The target is a bacterial protein containing a DUF1353 domain, a domain of unknown function. Its site is mostly helical, with hydrophobic side chains and small residues bordered by charged ones.

Target sequence: MRAFDRREFLIQSALLSGVTLLGGPALAAKPKTLPAPSPAEWMDKWISDARAVEGALYLGRFADPTYFTTKPISWKPNPGQEQYKAVTVPVGFVTDFASIPRAFWSLLRPDGIYAYAAVIHDWLYWEQDRSKDTSDMTLKFAMQDFKIDALTINSIYGGVRAGGGSAWTGNKRLKASGEKRILKRFPDDPTTRWDDWKKRPDVF

We start from this 72-residue minibinder: DKELEEFEKAFIKLMVDLLKDGGNPDKLEKKLKKGLKKLEEKAKKTKNKEIKKKLKEMIEILKELIEDLKKQ

Predicted starting complex, target first:
């Protein structure tokens, strides 16, 4: 994975629908003229090329501004970050980016390079299998993996550290009250609203 | 708590403004140091423990930002 800006995220999202690089191309460049790398050298190159994130970000959208993942995405700790657990965001996770303070949303449009990291962060704010501090730091690491500039990363990180507590506490209450956020059925009709879909008995 | 929400909103606005204005590192550092001084003064004066804790957290975030800008 490479660093993204807004335009590169859109280009990479479209390309990843047809790109096989993560699926197998690590071996395709090997056979002709070079001595075979050792298993360790091959693995080091593969890790370096693959980065810490896996899976293209594919979002379906409800008629209201709420999204759901249609394929899993993940983040893994980089060397030196081993104390942080890997993250897998499941298929069907419903997200509205609310773990990121609303004032940033004009800068984090759906076509923005921050969206991948923001979905991971929104998932951690819902699942809460680790602390808020760890979740916020994972957001920072994921943005670094997309080569987002340091000012942007630290501004967003500062905002969620200072302002994300309401979203964290609110999600705890919603989850305790029975709200679900992992769909097993996606809407077929493009005019479907999340507020209506979530009330159906067979969608979670 | 309305007062806590107001501090959070102001801090988030500062972060958004830094992102929008991120062209001149000297101006950014000066703005951050000014905000840091205001937060430190307010944290000394406030008696509410929850607000004081939040202000100290914001102070630490600004200190980290200022340090990161010096390394660029």
């Amino acid at each position: 994975m490479r660093a993204f800006d807004r335009r590169e995220f859109l280009i990479q999202s479209a390309l990843l629908s047809g790109v096989t690089l993560l699926g197998g191309p690590a071996l395709a460049a090997k056979p002709k003229t070079l001595p075979a790398p050792s298993p360790a050298e091959w693995m080091d190159k593969w890790i370096s090329d693959a980065r810490a994130v896996e899976g293209a970000l594919y979002l379906g959208r409800f008629a209201d501004p709420t999204y759901f993942t249609t394929k899993p995405i993940s983040w893994k700790p980089n060397p030196g970050q081993e104390q942080y657990k890997a993250v897998t965001v499941p298929v069907g996770f419903v997200t509205d980016f609310a773990s990121i303070p609303r004032a940033f949303w004009s800068l984090l449009r759906p076509d923005g390079i921050y969206a991948y990291a923001a979905v991971i962060h929104d998932w951690l704010y819902w699942e809460q299998d680790r602390s808020k501090d760890t979740s916020d730091m994972t957001l920072k690491f994921a943005m670094q993996d997309f080569k987002i500039d340091a000012l942007t990363i630290n501004s967003i990180y500062g905002g969620v550290r200072a302002g994300g507590g309401s979203a964290w506490t609110g999600n705890k209450r919603l989850k305790a009250s029975g709200e679900k956020r992992i769909l097993k059925r996606f809407p077929d009709d493009p005019t479907t609203r999340w507020d209506d879909w979530k009330k159906r008995p067979d969608v979670f | 708590d309305k007062e806590l929400e107001e501090f959070e909103k102001a801090f988030i606005k500062l972060m958004v403004d830094l992102l929008k204005d991120g062209g001149n590192p000297d101006k950014l550092e000066k703005k951050l140091k000014k905000g840091l001084k205001k937060l430190e003064e307010k944290a000394k004066k406030t008696k509410n423990k929850e607000i004081k804790k939040k202000l100290k957290e914001m102070i630490e975030i600004l200190k980290e930002l200022i340090e990161d800008l010096k390394k660029q």

The binder's first helix lies against target residues including F104, L107 and S155, while its third runs past N154, R161 and A162. Every structure and outcome here is computed, so even a believable effect on binding remains a prediction. We compare each mutant with the reference, the best design so far, and all substitutions are in the binder.

We begin with I12V, and predicted affinity is essentially unchanged. Isoleucine in the first helix rests against the target's P101, and valine, one carbon smaller, still reaches it. The starting design remains the reference.

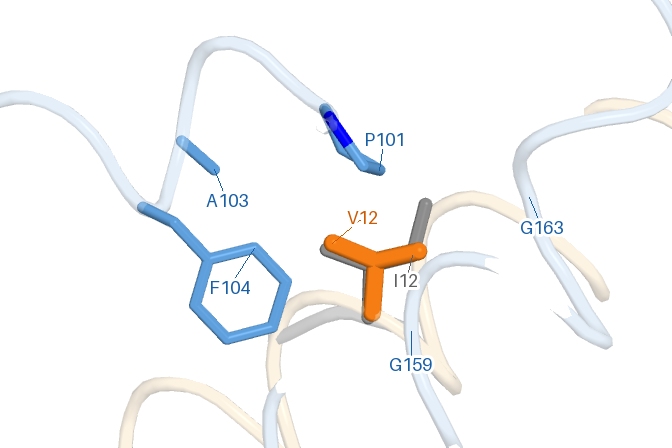
I12V near target P101, A103 and F104, with the old side chain in gray, the new one in orange and target residues in blue. In every panel, a dashed line is a polar contact in that particular model; the discussion ignores those that don't recur across predictions.

Next come V16L, L18V and K56R together, and this mutant is expected to be a much stronger binder. In the first helix, L16 keeps valine's contacts with target A103, F104 and L107. V18 settles against target L151 and S155, which leucine only grazed. Position 56, in the third helix, makes no lasting contact with either side chain.

Elsewhere, binder I12 shifts from target P101 to A162, binder I61 gains target Y157, and binder K54 loses its hydrogen bond to the backbone of A162. A snugger hydrophobic fit is a plausible explanation, but we cannot credit any single substitution. All three go into the new reference.

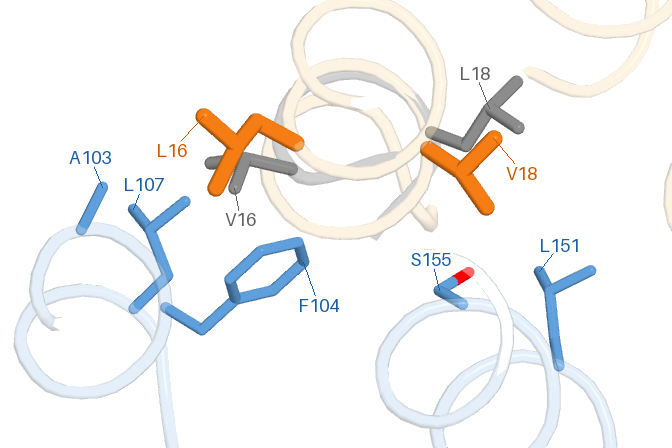
V16L and L18V with target A103, F104, L107, L151 and S155.

With E8R, I12V and M58Q, predicted affinity is far lower. In the reference, binder E8 touches target A162, I12 touches F104 and A162, and M58 has no persistent partner. The mutant cannot be placed reliably, so we have no new contacts to read. I12V was harmless in the starting design, which casts some suspicion on the charge reversal at 8 or the polar residue at 58, without settling the matter.

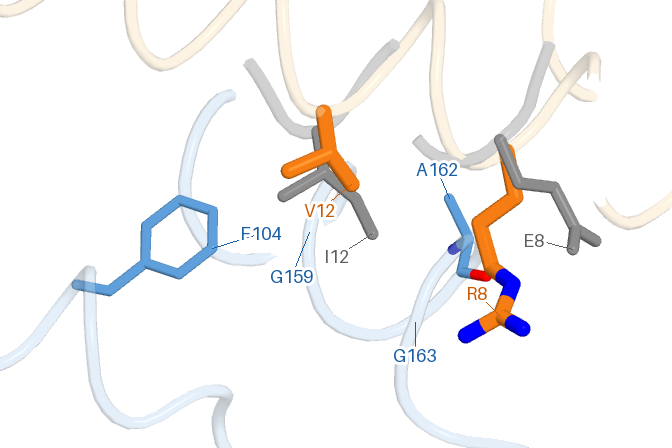
I12V and E8R, laid onto the reference pose, with target F104, G159, A162 and G163.

G22K is expected to help. The glycine, in the loop after the first helix, has no regular contact with the target. Lysine forms a salt bridge with target D149 and a hydrogen bond to T152. Its long, positively charged side chain seems well suited to this acidic edge of the site, and K22 joins the reference.

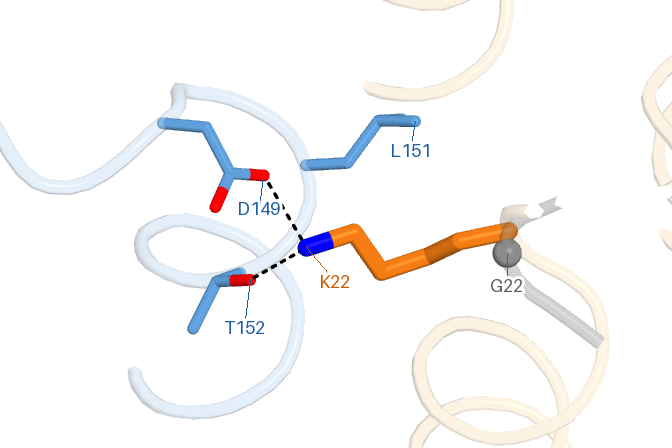
G22K with target D149, L151 and T152.

E64T comes out about level in the prediction. The glutamate, in the third helix, makes a salt bridge with target K140 and both leans on and hydrogen-bonds to N154. The shorter threonine merely brushes N154. Those polar contacts apparently add little, perhaps because water competes for them. We keep E64.

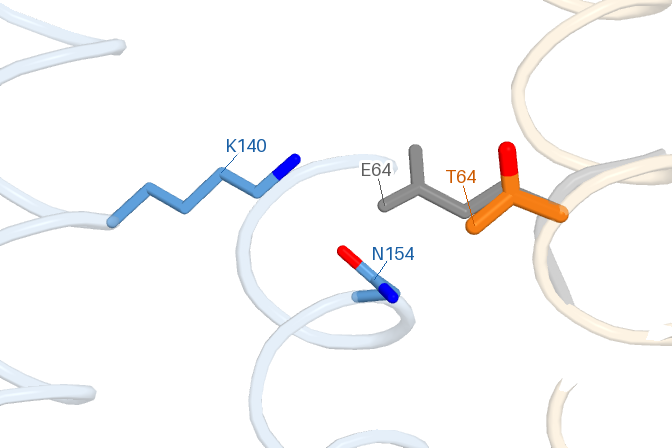
E64T with target K140 and N154.

The combination of E8V, L19F and I61Q comes out far behind in the prediction. In the reference, binder E8 touches target A162, L19 nestles among F104, L107, L108, T152 and S155, and I61 lies against Y157, G158 and R161. No dependable arrangement emerges for the mutant. An aromatic ring may crowd the space at 19, and a polar amide may suit the surface at 61 poorly, but the three effects cannot be separated.

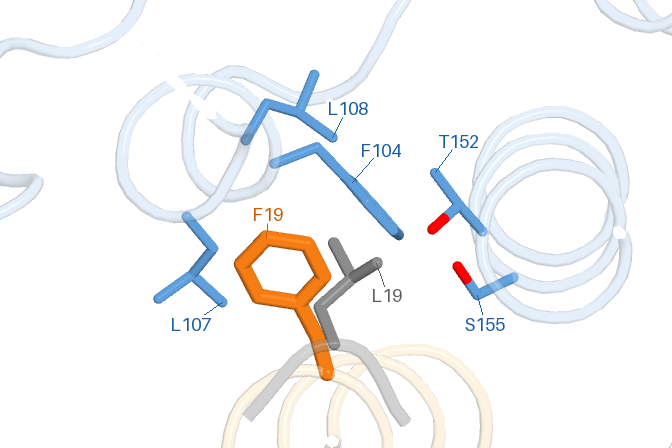
L19F, laid onto the reference pose, with target F104, L107, L108, T152 and S155.

I61P is expected to hurt. Proline still meets target Y157 and G158 but loses R161. Binder E64 also lets go of target N154, and binder I12 of A162. New contacts appear, from binder K22 to target L151 and M58 to A162, along with a salt bridge from E60 to R161, yet they evidently do not compensate. Proline offers less reach and lacks a backbone amide hydrogen, so it may also disturb the third helix.

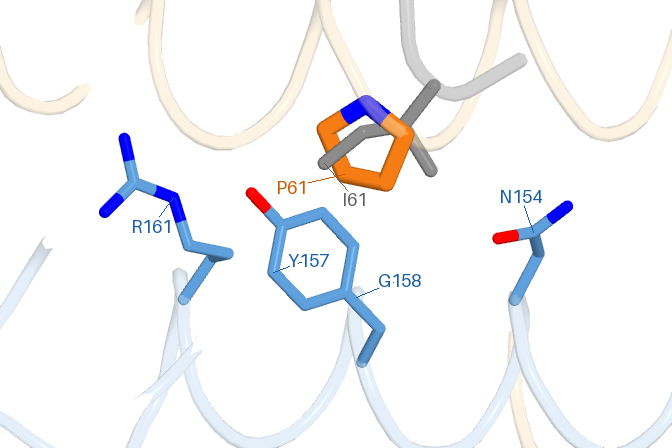
I61P with target N154, Y157, G158 and R161.

For K20I, predicted affinity hardly moves. Lysine, near the end of the first helix, lies against target L107, presumably through its carbon stem, and isoleucine does the same job. A fully hydrophobic side chain brings no apparent advantage, so K20 stays.

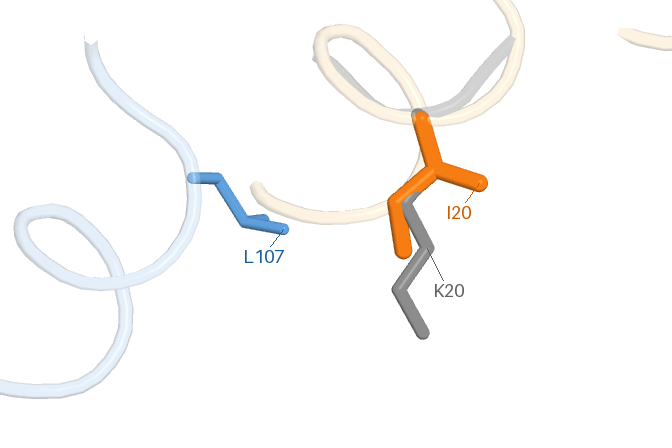
K20I with target L107.

E57Q is expected to make little difference. In the third helix, glutamate rests against target R161 and forms a salt bridge with it, whereas glutamine offers that arginine a hydrogen bond. A neutral polar partner seems sufficient here. The reference keeps E57.

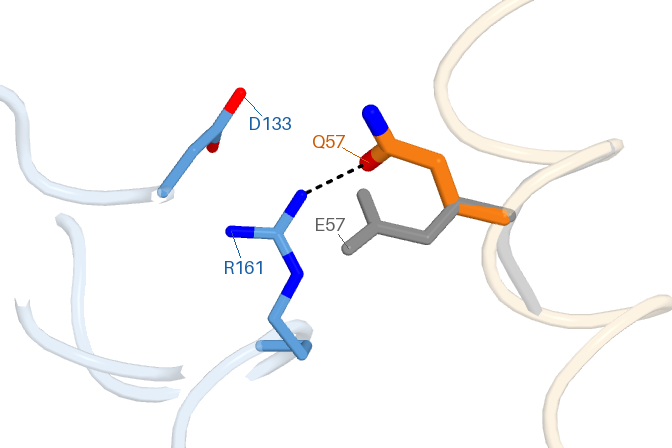
E57Q with target D133 and R161, the old binder laid onto the new pose.

L65E gives what is expected to be a much weaker binder. Leucine in the third helix sits against target L151 and N154. Glutamate keeps both contacts and adds a hydrogen bond to target S155. The backbone of binder M15 also bonds to that serine, while binder V18 loses touch with it. The likely cost is stripping water from a charged group beside a hydrophobic residue, which the extra hydrogen bonds may not repay.

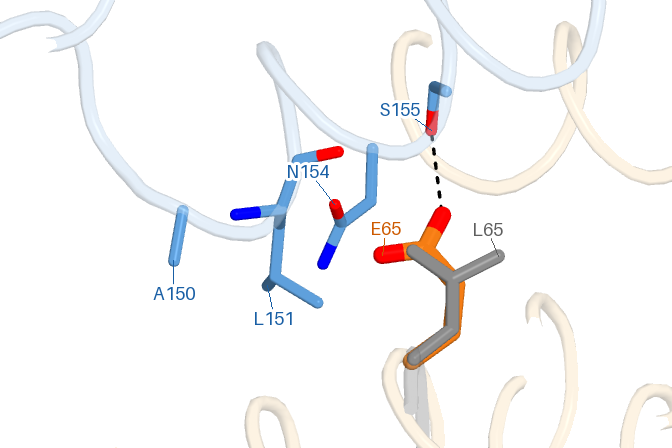
L65E with target A150, L151, N154 and S155.

Predicted affinity is much lower with K22F. The loop gives up its salt bridge to target D149 and its hydrogen bond to T152, and the ring instead meets target L10, outside the site. Binder L16 also loses target L107, and binder D68 loses A150. Glycine lacked those polar bonds too, so the size of the drop suggests that the bulky ring may additionally unsettle the fit.

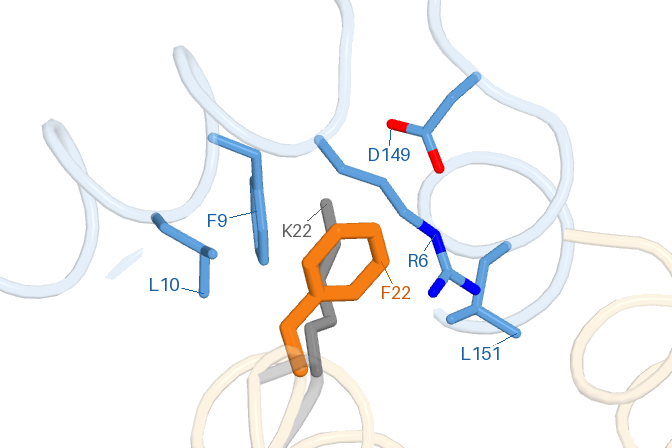
K22F with target R6, F9, L10, D149 and L151, the old binder laid onto the new pose.

L65K falls far behind the reference in the prediction. Where leucine lay against target L151 and N154, we now have no trustworthy placement of the binder at all. Since both charges fare badly at 65, the position probably needs a hydrophobic side chain.

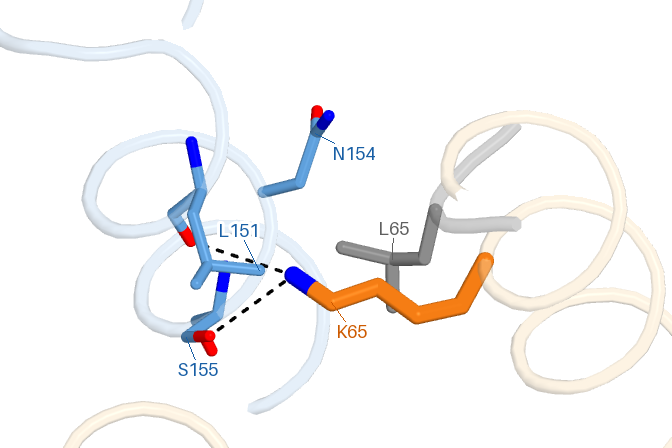
L65K with target L151, N154 and S155.

Together, L19I, I61V and L69Y are expected to hurt considerably. Binder I19 retains target F104, L108 and S155 but loses L107 and T152. V61 keeps G158 while losing Y157 and R161. In the third helix, Y69 only skims target L151, which leucine met fully. Binder D68 loses L151 as well, although binder M58 gains target A162. Contact thins at all three positions, suggesting that shape matters as well as hydrophobicity, but we cannot apportion the loss.

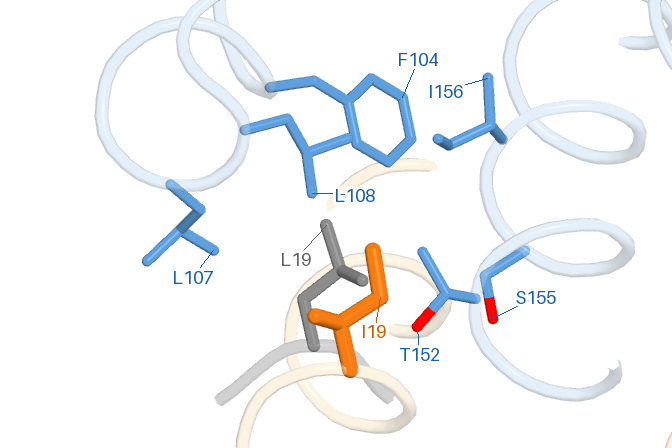
L19I with target F104, L107, L108, T152, S155 and I156.

K20R leaves predicted affinity about where it was. Arginine preserves the charge but makes only glancing contact with target L107, where lysine rested against it. Together with the isoleucine result, this suggests that little depends on that contact. We retain lysine.

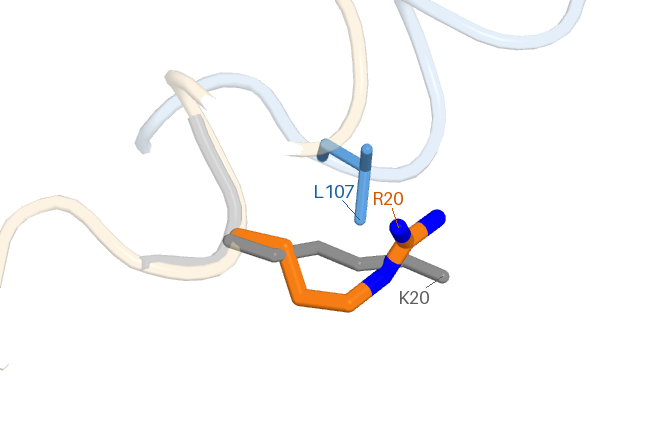
K20R with target L107.

We return to I12V, now in the current reference, and it comes out roughly even in the prediction. Here isoleucine touches target A162, and valine does too. The extra carbon again seems dispensable, and the reference is unchanged.

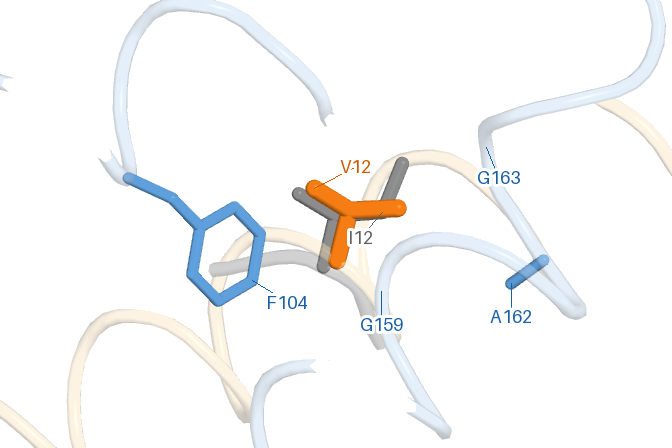
I12V with target F104, G159, A162 and G163.

The best design overall therefore carries V16L, L18V, G22K and K56R. Its interface is modelled with confidence, and it is expected to be a much stronger binder than the starting design.

Final sequence: DKELEEFEKAFIKLMLDVLKDKGNPDKLEKKLKKGLKKLEEKAKKTKNKEIKKKLREMIEILKELIEDLKKQ

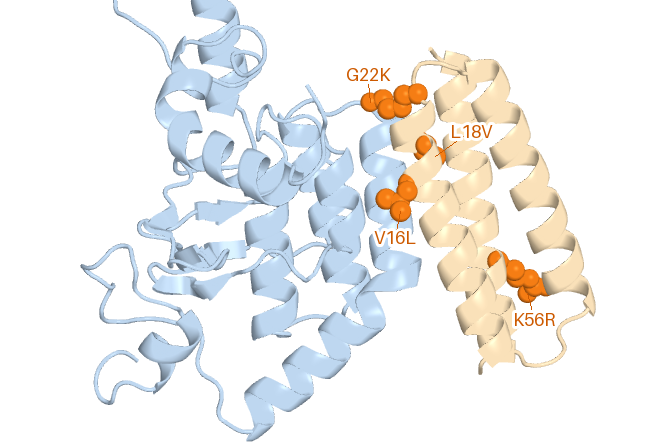
The final complex, with the target in pale blue, the binder in pale orange and side chains that differ from the start as orange spheres.

So what does this target want? The predictions favor a closely fitted hydrophobic face built from two helices. In the first, binder M15, L16 and L19 gather around target F104, V18 meets L151 and S155, and F11 covers G158 and A162. In the third, they favor isoleucine at 61 against target Y157, G158 and R161, and leucine at 65 against L151 and N154, with binder L69 also meeting L151. Support for the particular side chains at 16, 18, 19 and 69 comes only from combined substitutions, and 11 and 15 were never varied.

At the edge, the predictions favor lysine at binder position 22, reaching target D149 and T152. They allow some freedom at 12, 20, 57 and 64, even when a salt bridge is lost. They argue against either charge at 65, proline at 61 and phenylalanine at 22, and, more tentatively, against reshaping the side chains at 19, 61 and 69 together.